User: The target is an Rrf2 family transcriptional regulator from unclassified Candidatus Omnitrophota.

Target sequence: MFRLYSKACEYAIRAFLCLADQRNKSNLTAREVCRRARIPESYTRKVFQALVRGKYLGAVPGNGGGYRLLRKPDKVSILEIIQAVDGKYTFERCIMGVSRCSCRRPCLLHSTWEASKKSLLKELNAAHLEDLIRAGNYFSAGKAKS

Starting minibinder: NPYLDHTIIIEILKKEDVYLVAIFLRDENGEEERLHQLDIKAENLEDVVKESTEIAFELLDIPEEDRKKIEFEFAYLN

Backbone model:
Amino acid sequence: MFRLYSKACEYAIRAFLCLADQRNKSNLTAREVCRRARIPESYTRKVFQALVRGKYLGAVPGNGGGYRLLRKPDKVSILEIIQAVDGKYTFERCIMGVSRCSCRRPCLLHSTWEASKKSLLKELNAAHLEDLIRAGNYFSAGKAKS
Amino acid sequence: NPYLDHTIIIEILKKEDVYLVAIFLRDENGEEERLHQLDIKAENLEDVVKESTEIAFELLDIPEEDRKKIEFEFAYLN
């Protein structure tokens, strides 16, 4: 299956948007963010370390502490988050993955990806996390799944 | 352990002094999820394989006693 970014990136976006939800006016612990955003606890370290390292979140120590946003959703691009979580070189590899490459289409899809990559990265850099809220059926009052 | 019929796929691409690593999970039906990607600075491939394997076990919350039962595929890209 095509996937531009990892499950870790998906969870990082959910964590950010959970903290951006104005109904959550206080700092939230990582555990509470993962509960509200339906993030597996096993991803907690990877997700929060990436977001703190990238200065998207700040850790707040002490009683009532947790995490808070350092960036506004309309100022954070999807591309920024993907690279913060998956690394700055994440788009240097095959988008189809190894198992798909054994399917007899690796050369065509690889060439198509390289030719299209510049335009796609431009779009990911232009898309902001706020746009996911307006378009998102995953982060609004939708049904939990899985 | 729900992953005993799954395969963890680890792609490794060497770029100068950095290894670009992607970790996937493939289910019994062949559907793949990209779990995580990261850049690993290491002197040799053995260290990259060890670190990426440990990360995969952590992300999937695989108990120590089941880890030897998990199927892996490694792809070394140029």

Expert: However plausible they seem, all structures and binding effects here are predictions, not measurements.

User: The first round puts glutamine in place of the binder's Glu32 and leucine in place of its Glu58. What happens?

Expert: Glu32 lies on strand 3 and Glu58 on the helix, but their contacts are unknown because the starting design has no reliable placement on the target. The predicted effect is negative. The variant cannot be placed either, so contacts offer no explanation. The start remains the working design.

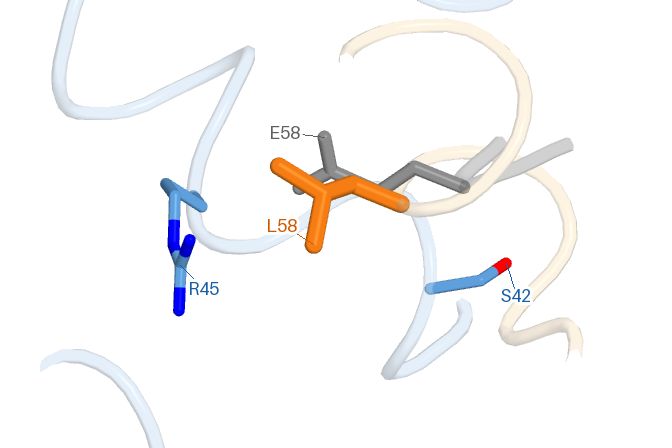
Leucine in place of Glu58 near target Ser42 and Arg45, with the old side chain gray, the new one orange and target residues blue. Each close-up shows one of several predicted models, with close polar atoms joined by dashes; some don't hold up in repeat predictions, and the text doesn't count them.

User: What about tyrosine in place of Arg34 and asparagine in place of Gln37?

Expert: Both sit on binder strand 3, with no known partners. The pair is computed to be favorable and enters the working design. A definite binding mode appears: Tyr34 lies against target Arg3, Tyr5 and Ser6, hydrogen-bonds to Thr90 and pairs backbone to backbone with Lys7. Asn37 nestles against target Asp86 and Thr90, forming hydrogen bonds with Asp86 and Arg93. This polar network probably anchors the strand, though neither mutation can be credited alone.

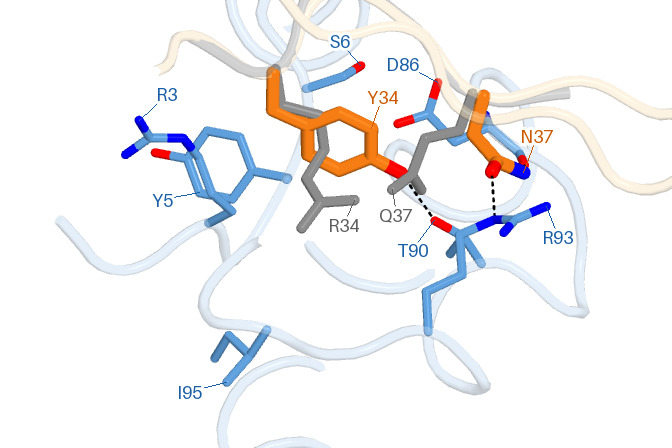
Tyrosine in place of Arg34 and asparagine in place of Gln37, with target Arg3, Tyr5, Ser6, Asp86, Thr90 and Arg93.

User: And tyrosine in place of both Glu58 and Asn78?

Expert: Glu58 now forms a salt bridge with target Arg45, while Asn78, at the binder's tail, grazes target Arg104. The predicted effect is negative, and the pair is dropped. The binder's placement becomes uncertain. Either bulky ring could be responsible.

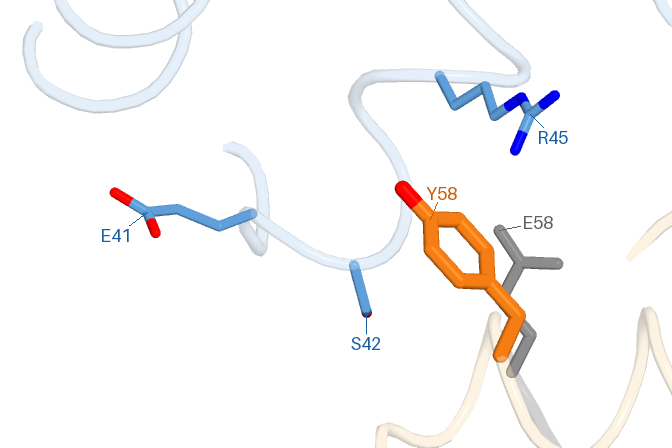
Tyrosine in place of Glu58, with target Glu41, Ser42 and Arg45.

User: How about lysine in place of Leu13, with serine in place of Glu58?

Expert: Leu13, on strand 1, brushes target Arg93, and Glu58 pairs with target Arg45. The computed effect is about neutral, so the working design stands. Lys13 and Ser58 only skim target Glu92 and Ser42, respectively, and binder Leu20 loses its backbone hydrogen bond to target Arg93. The salt bridge seems dispensable, unless the lysine offsets its loss.

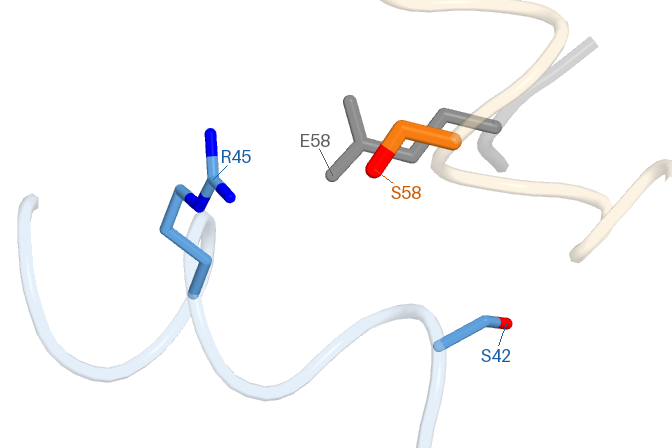
Serine in place of Glu58, with target Ser42 and Arg45.

User: What does tryptophan in place of Asn78 do?

Expert: This terminal asparagine has just its faint contact with target Arg104. The mutation is computed to be strongly unfavorable, leaving no dependable binding mode. Both variants with an aromatic here fare poorly, which suggests bulk is unwelcome, but so small a contact does not explain so large a loss.

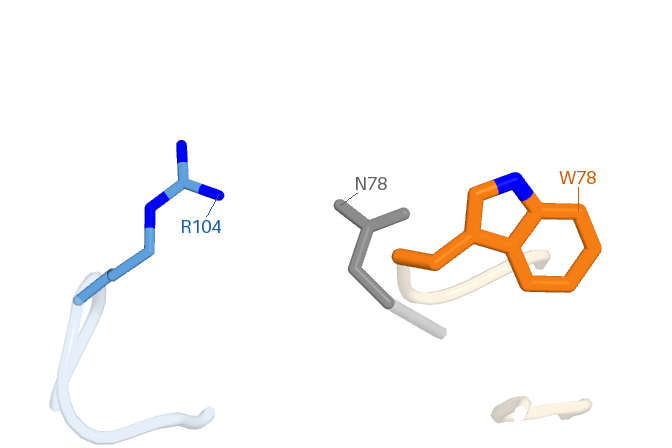
Tryptophan in place of Asn78, with target Arg104.

User: And lysine in place of Leu35?

Expert: Leu35, on strand 3, shares a backbone-to-backbone hydrogen bond with target Ala8. The predicted effect is strongly negative, and the binder no longer docks convincingly. Lysine has the same backbone groups, so its charged side chain presumably unsettles the strand or its surroundings.

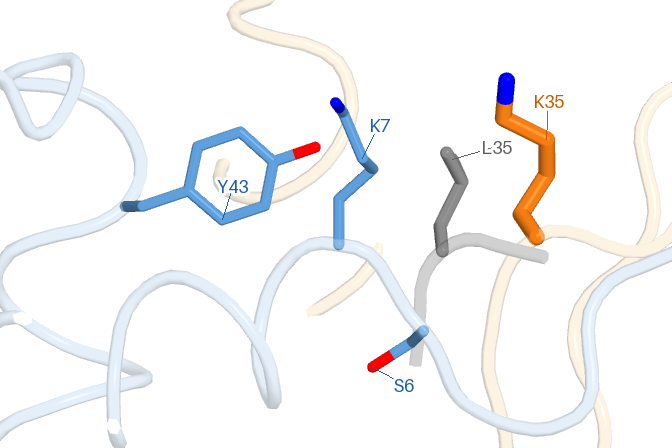
Lysine in place of Leu35, with target Ser6, Lys7 and Tyr43.

User: What comes of threonine in place of Ala22?

Expert: Ala22, on strand 2, rests against target Arg93. This round is computed to be highly unfavorable. No trustworthy arrangement remains, perhaps because a branched side chain crowds a space suited to a methyl group.

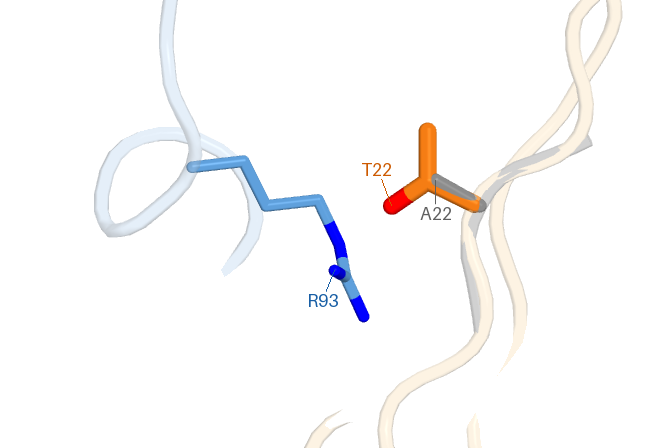
Threonine in place of Ala22, overlaid on the working design's pose, with target Arg93.

User: Suppose aspartate goes in place of Glu11, and glutamine in place of Asn37?

Expert: Glu11, on strand 1, makes a salt bridge with target Arg93, while Asn37 engages target Asp86, Thr90 and Arg93. The predicted effect is large and negative, with no clear placement. Each mutation keeps the functional group but shifts its reach by one carbon, so geometry probably matters, although their effects cannot be separated.

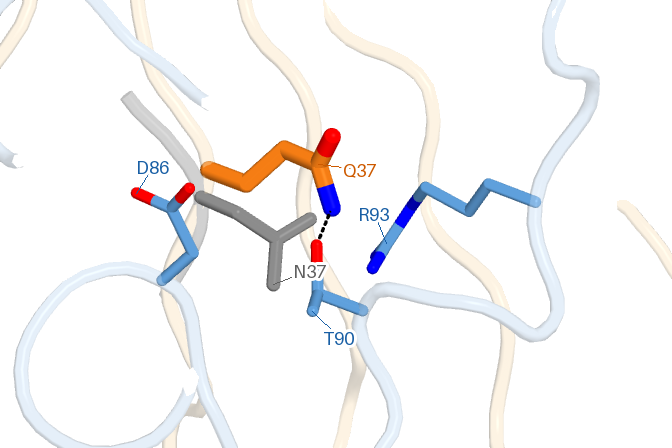
Glutamine in place of Asn37, with target Asp86, Thr90 and Arg93.

User: How does glutamine in place of Leu20 fare?

Expert: Leu20, on strand 2, leans on target Tyr89, and its backbone hydrogen-bonds to target Arg93. The mutation is computed to be very unfavorable, and the complex becomes ill defined. A polar amide is likely a poor substitute for leucine against an aromatic ring.

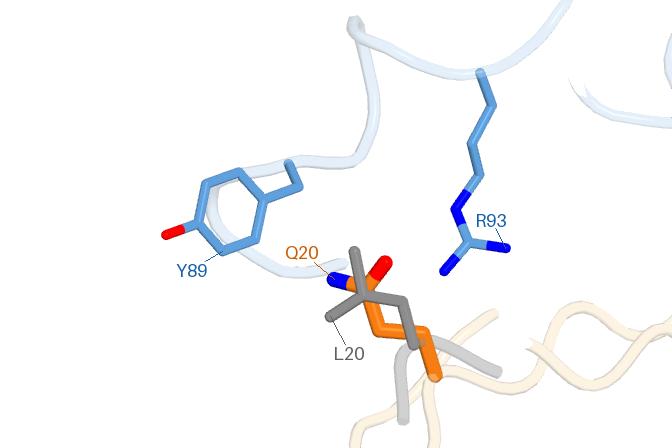
Glutamine in place of Leu20, with target Tyr89 and Arg93.

User: And glutamate in place of Asn37?

Expert: Asn37 hydrogen-bonds with target Asp86 and Arg93 and touches Thr90. A strongly negative effect is predicted, with no reliable docking. Glutamate's side chain cannot donate hydrogen bonds as asparagine's does, and it may repel target Asp86. It also shares glutamine's extra length, which suggests that this site prefers a short amide.

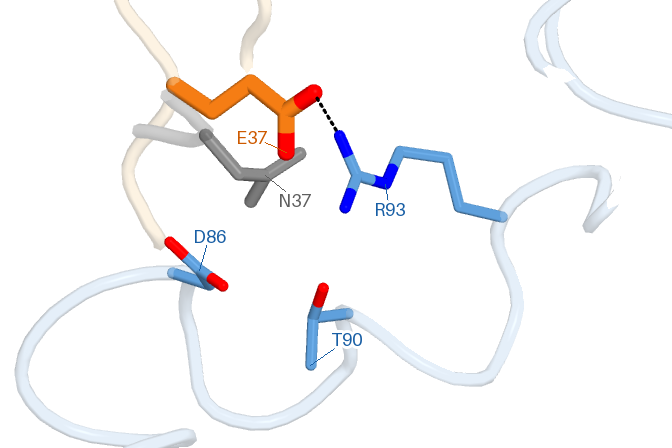
Glutamate in place of Asn37, with target Asp86, Thr90 and Arg93.

User: What about isoleucine in place of Phe24?

Expert: Phe24, on strand 2, sits against target Arg3. The mutation is computed to be strongly favorable and joins the working design. Ile24 still meets that arginine, and the differences lie elsewhere. Binder Glu11 and Leu13 gain packing with target Gly97 and Arg93, respectively, and Asn37 gains a hydrogen bond to target Thr90. Meanwhile, target Arg93 loses its hydrogen bond with binder Leu20 and its packing with Ala22. The smaller, strand-favoring isoleucine may let the surfaces settle together differently.

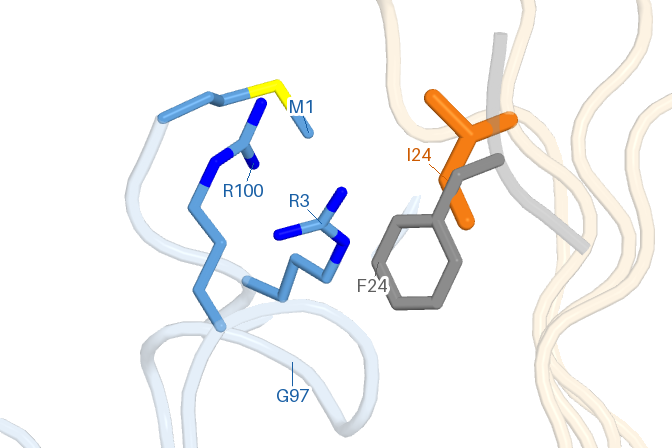
Isoleucine in place of Phe24, with target Met1, Arg3, Gly97 and Arg100.

User: What follows from tyrosine in place of Lys15?

Expert: Lys15, on strand 1, lies alongside target Glu92. The prediction is essentially unchanged, so lysine stays. Tyr15 contacts target Tyr89 and Glu92 and hydrogen-bonds to the latter, but binder Ala75 loses its packing with target Ser99. The gain and loss may cancel.

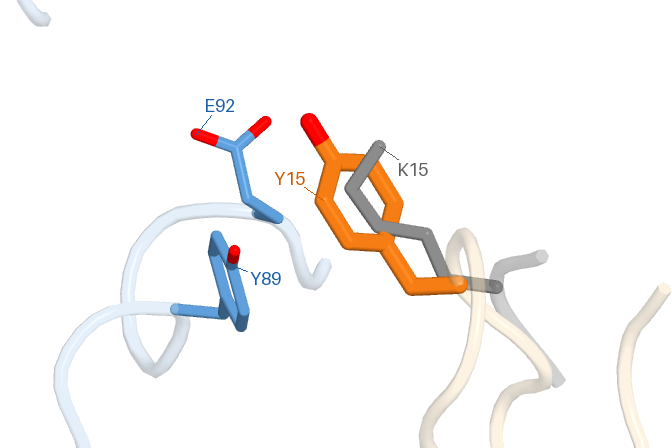
Tyrosine in place of Lys15, with target Tyr89 and Glu92.

User: And glutamine in place of Ala22?

Expert: Ala22 now only just reaches target Arg93. The predicted effect is negative, so alanine is kept. Gln22 presses against that arginine and hydrogen-bonds to target Arg3, while binder Glu11 picks up target Ser99. However, the contacts that arrived with Ile24 disappear. As with threonine, extra bulk here seems to disturb the surrounding fit.

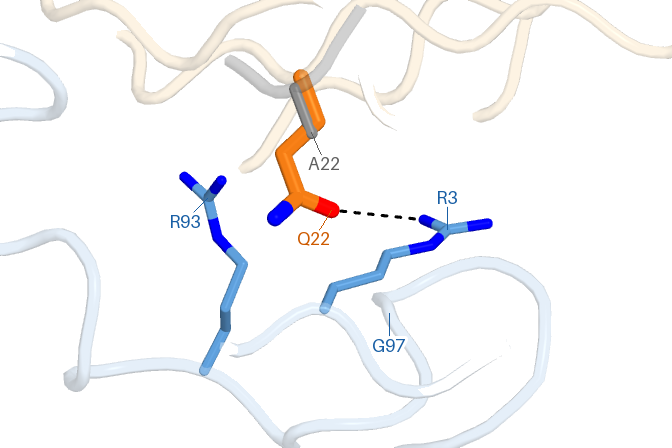
Glutamine in place of Ala22, with target Arg3, Arg93 and Gly97.

User: How about phenylalanine in place of Leu60?

Expert: Leu60, on the helix, makes glancing contact with target Ser42. This is computed to be highly unfavorable. Phe60 finds no consistent target partner. Binder His36 loses its packing with target Ala8 and Val85, and Asn37 loses its bond to the backbone of target Asp86. New contacts, from Glu11 to target Ser99 and from the Asn37 backbone to target Lys46, do not compensate. The ring may alter the binder's own packing and displace strand 3.

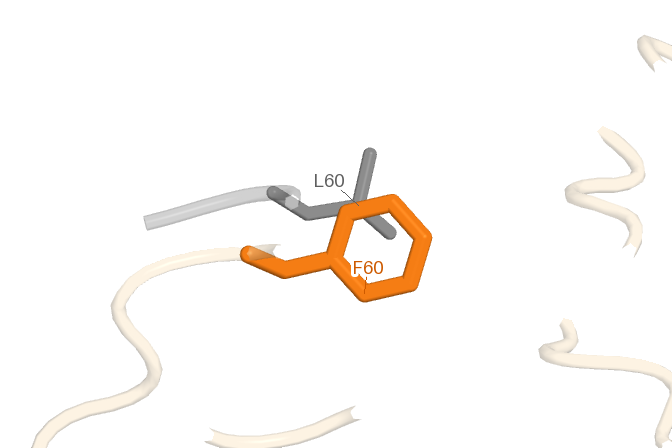
Phenylalanine in place of Leu60, with no target residue close enough to draw.

User: What happens with asparagine in place of Tyr34?

Expert: Tyr34 now touches target Met1, Arg3, Tyr5 and Ser6, hydrogen-bonds to Arg93 and pairs with the Lys7 backbone. The predicted effect is positive, and the working design takes the mutation. Asn34 keeps only the contact with target Ser6 and the backbone bond to Lys7. The binder's Leu35 backbone gains a hydrogen bond to target Tyr43. Asn37 trades its bonds to target Thr90 and the Asp86 backbone for one to the Asp86 side chain, and gains packing with target Arg93 as binder Leu13 loses it. The ring appears unnecessary, and a smaller residue may let the strand seat better.

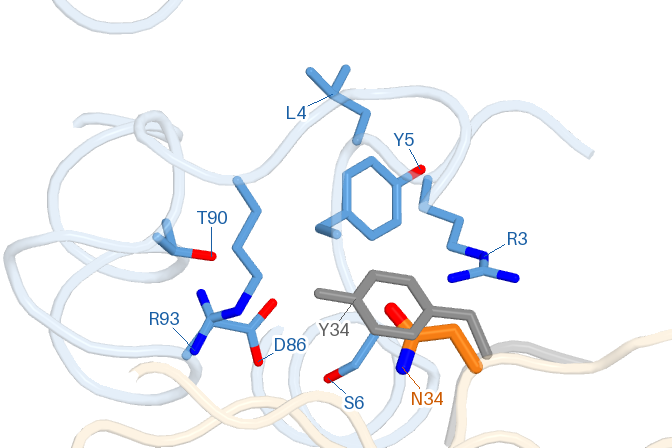
Asparagine in place of Tyr34, with target Arg3, Tyr5, Ser6, Asp86, Thr90 and Arg93.

User: And aspartate in place of Tyr76?

Expert: Tyr76, on strand 4, has no lasting contact with the target. The computed effect is roughly neutral, and tyrosine is retained. Asp76 brushes target Ser99, while binder Glu11 loses its contacts with target Gly97 and Val98. The contacts do not show why those losses cost so little.

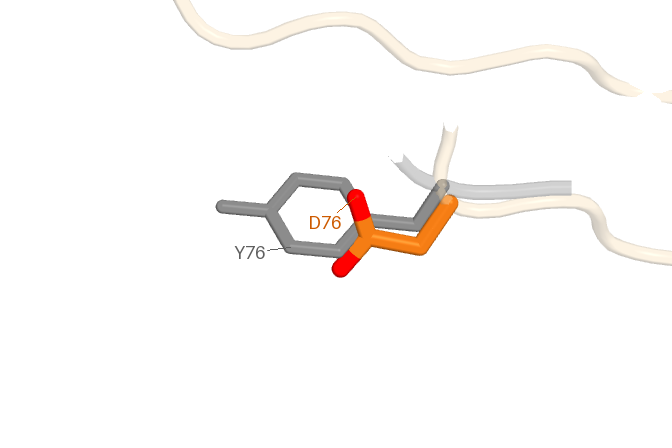
Aspartate in place of Tyr76, with no target residue close enough to draw.

User: Which design comes out best overall?

Expert: The one with isoleucine in place of Phe24 and asparagine in place of both Arg34 and Gln37. Relative to the start, the predicted effect is strongly positive, and the interface is modelled with confidence.

Final sequence: NPYLDHTIIIEILKKEDVYLVAIILRDENGEEENLHNLDIKAENLEDVVKESTEIAFELLDIPEEDRKKIEFEFAYLN

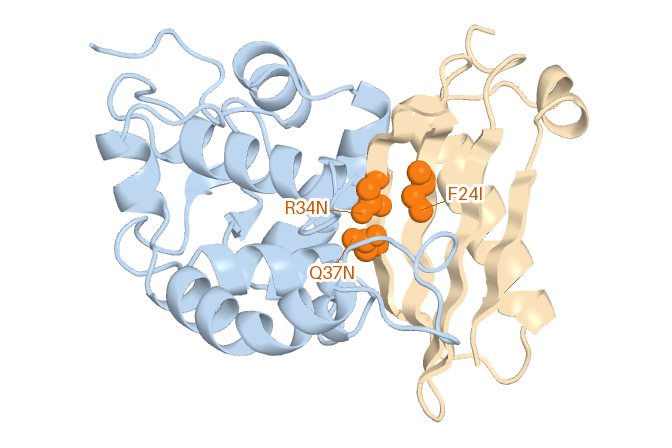
The final complex, with the target pale blue, the binder pale orange and side chains that differ from the start as orange spheres.

User: What does this target want from a binder?

Expert: The predictions favor an interface built on binder strand 3, where the backbones of positions 34 and 35 bond to target Lys7 and Ala8. Asparagine is preferred to tyrosine at 34, and leucine to lysine at 35. At 37, a short, neutral amide suits target Asp86 and Arg93. Binder Glu32 and Asp39 add salt bridges to the target's arginines, though neither is tested alone.

On the neighboring strands, the predictions favor hydrophobic Leu20 against target Tyr89, a small alanine at 22 and isoleucine at 24 against target Arg3, which binder Glu11 also reaches with a salt bridge.

They disfavor added bulk at binder positions 22, 60 and 78, a polar residue at 20, a positive charge at 35, and a longer or acidic side chain at 37. Extra contacts at one position are no guarantee of better predicted binding, since they can come at the expense of others.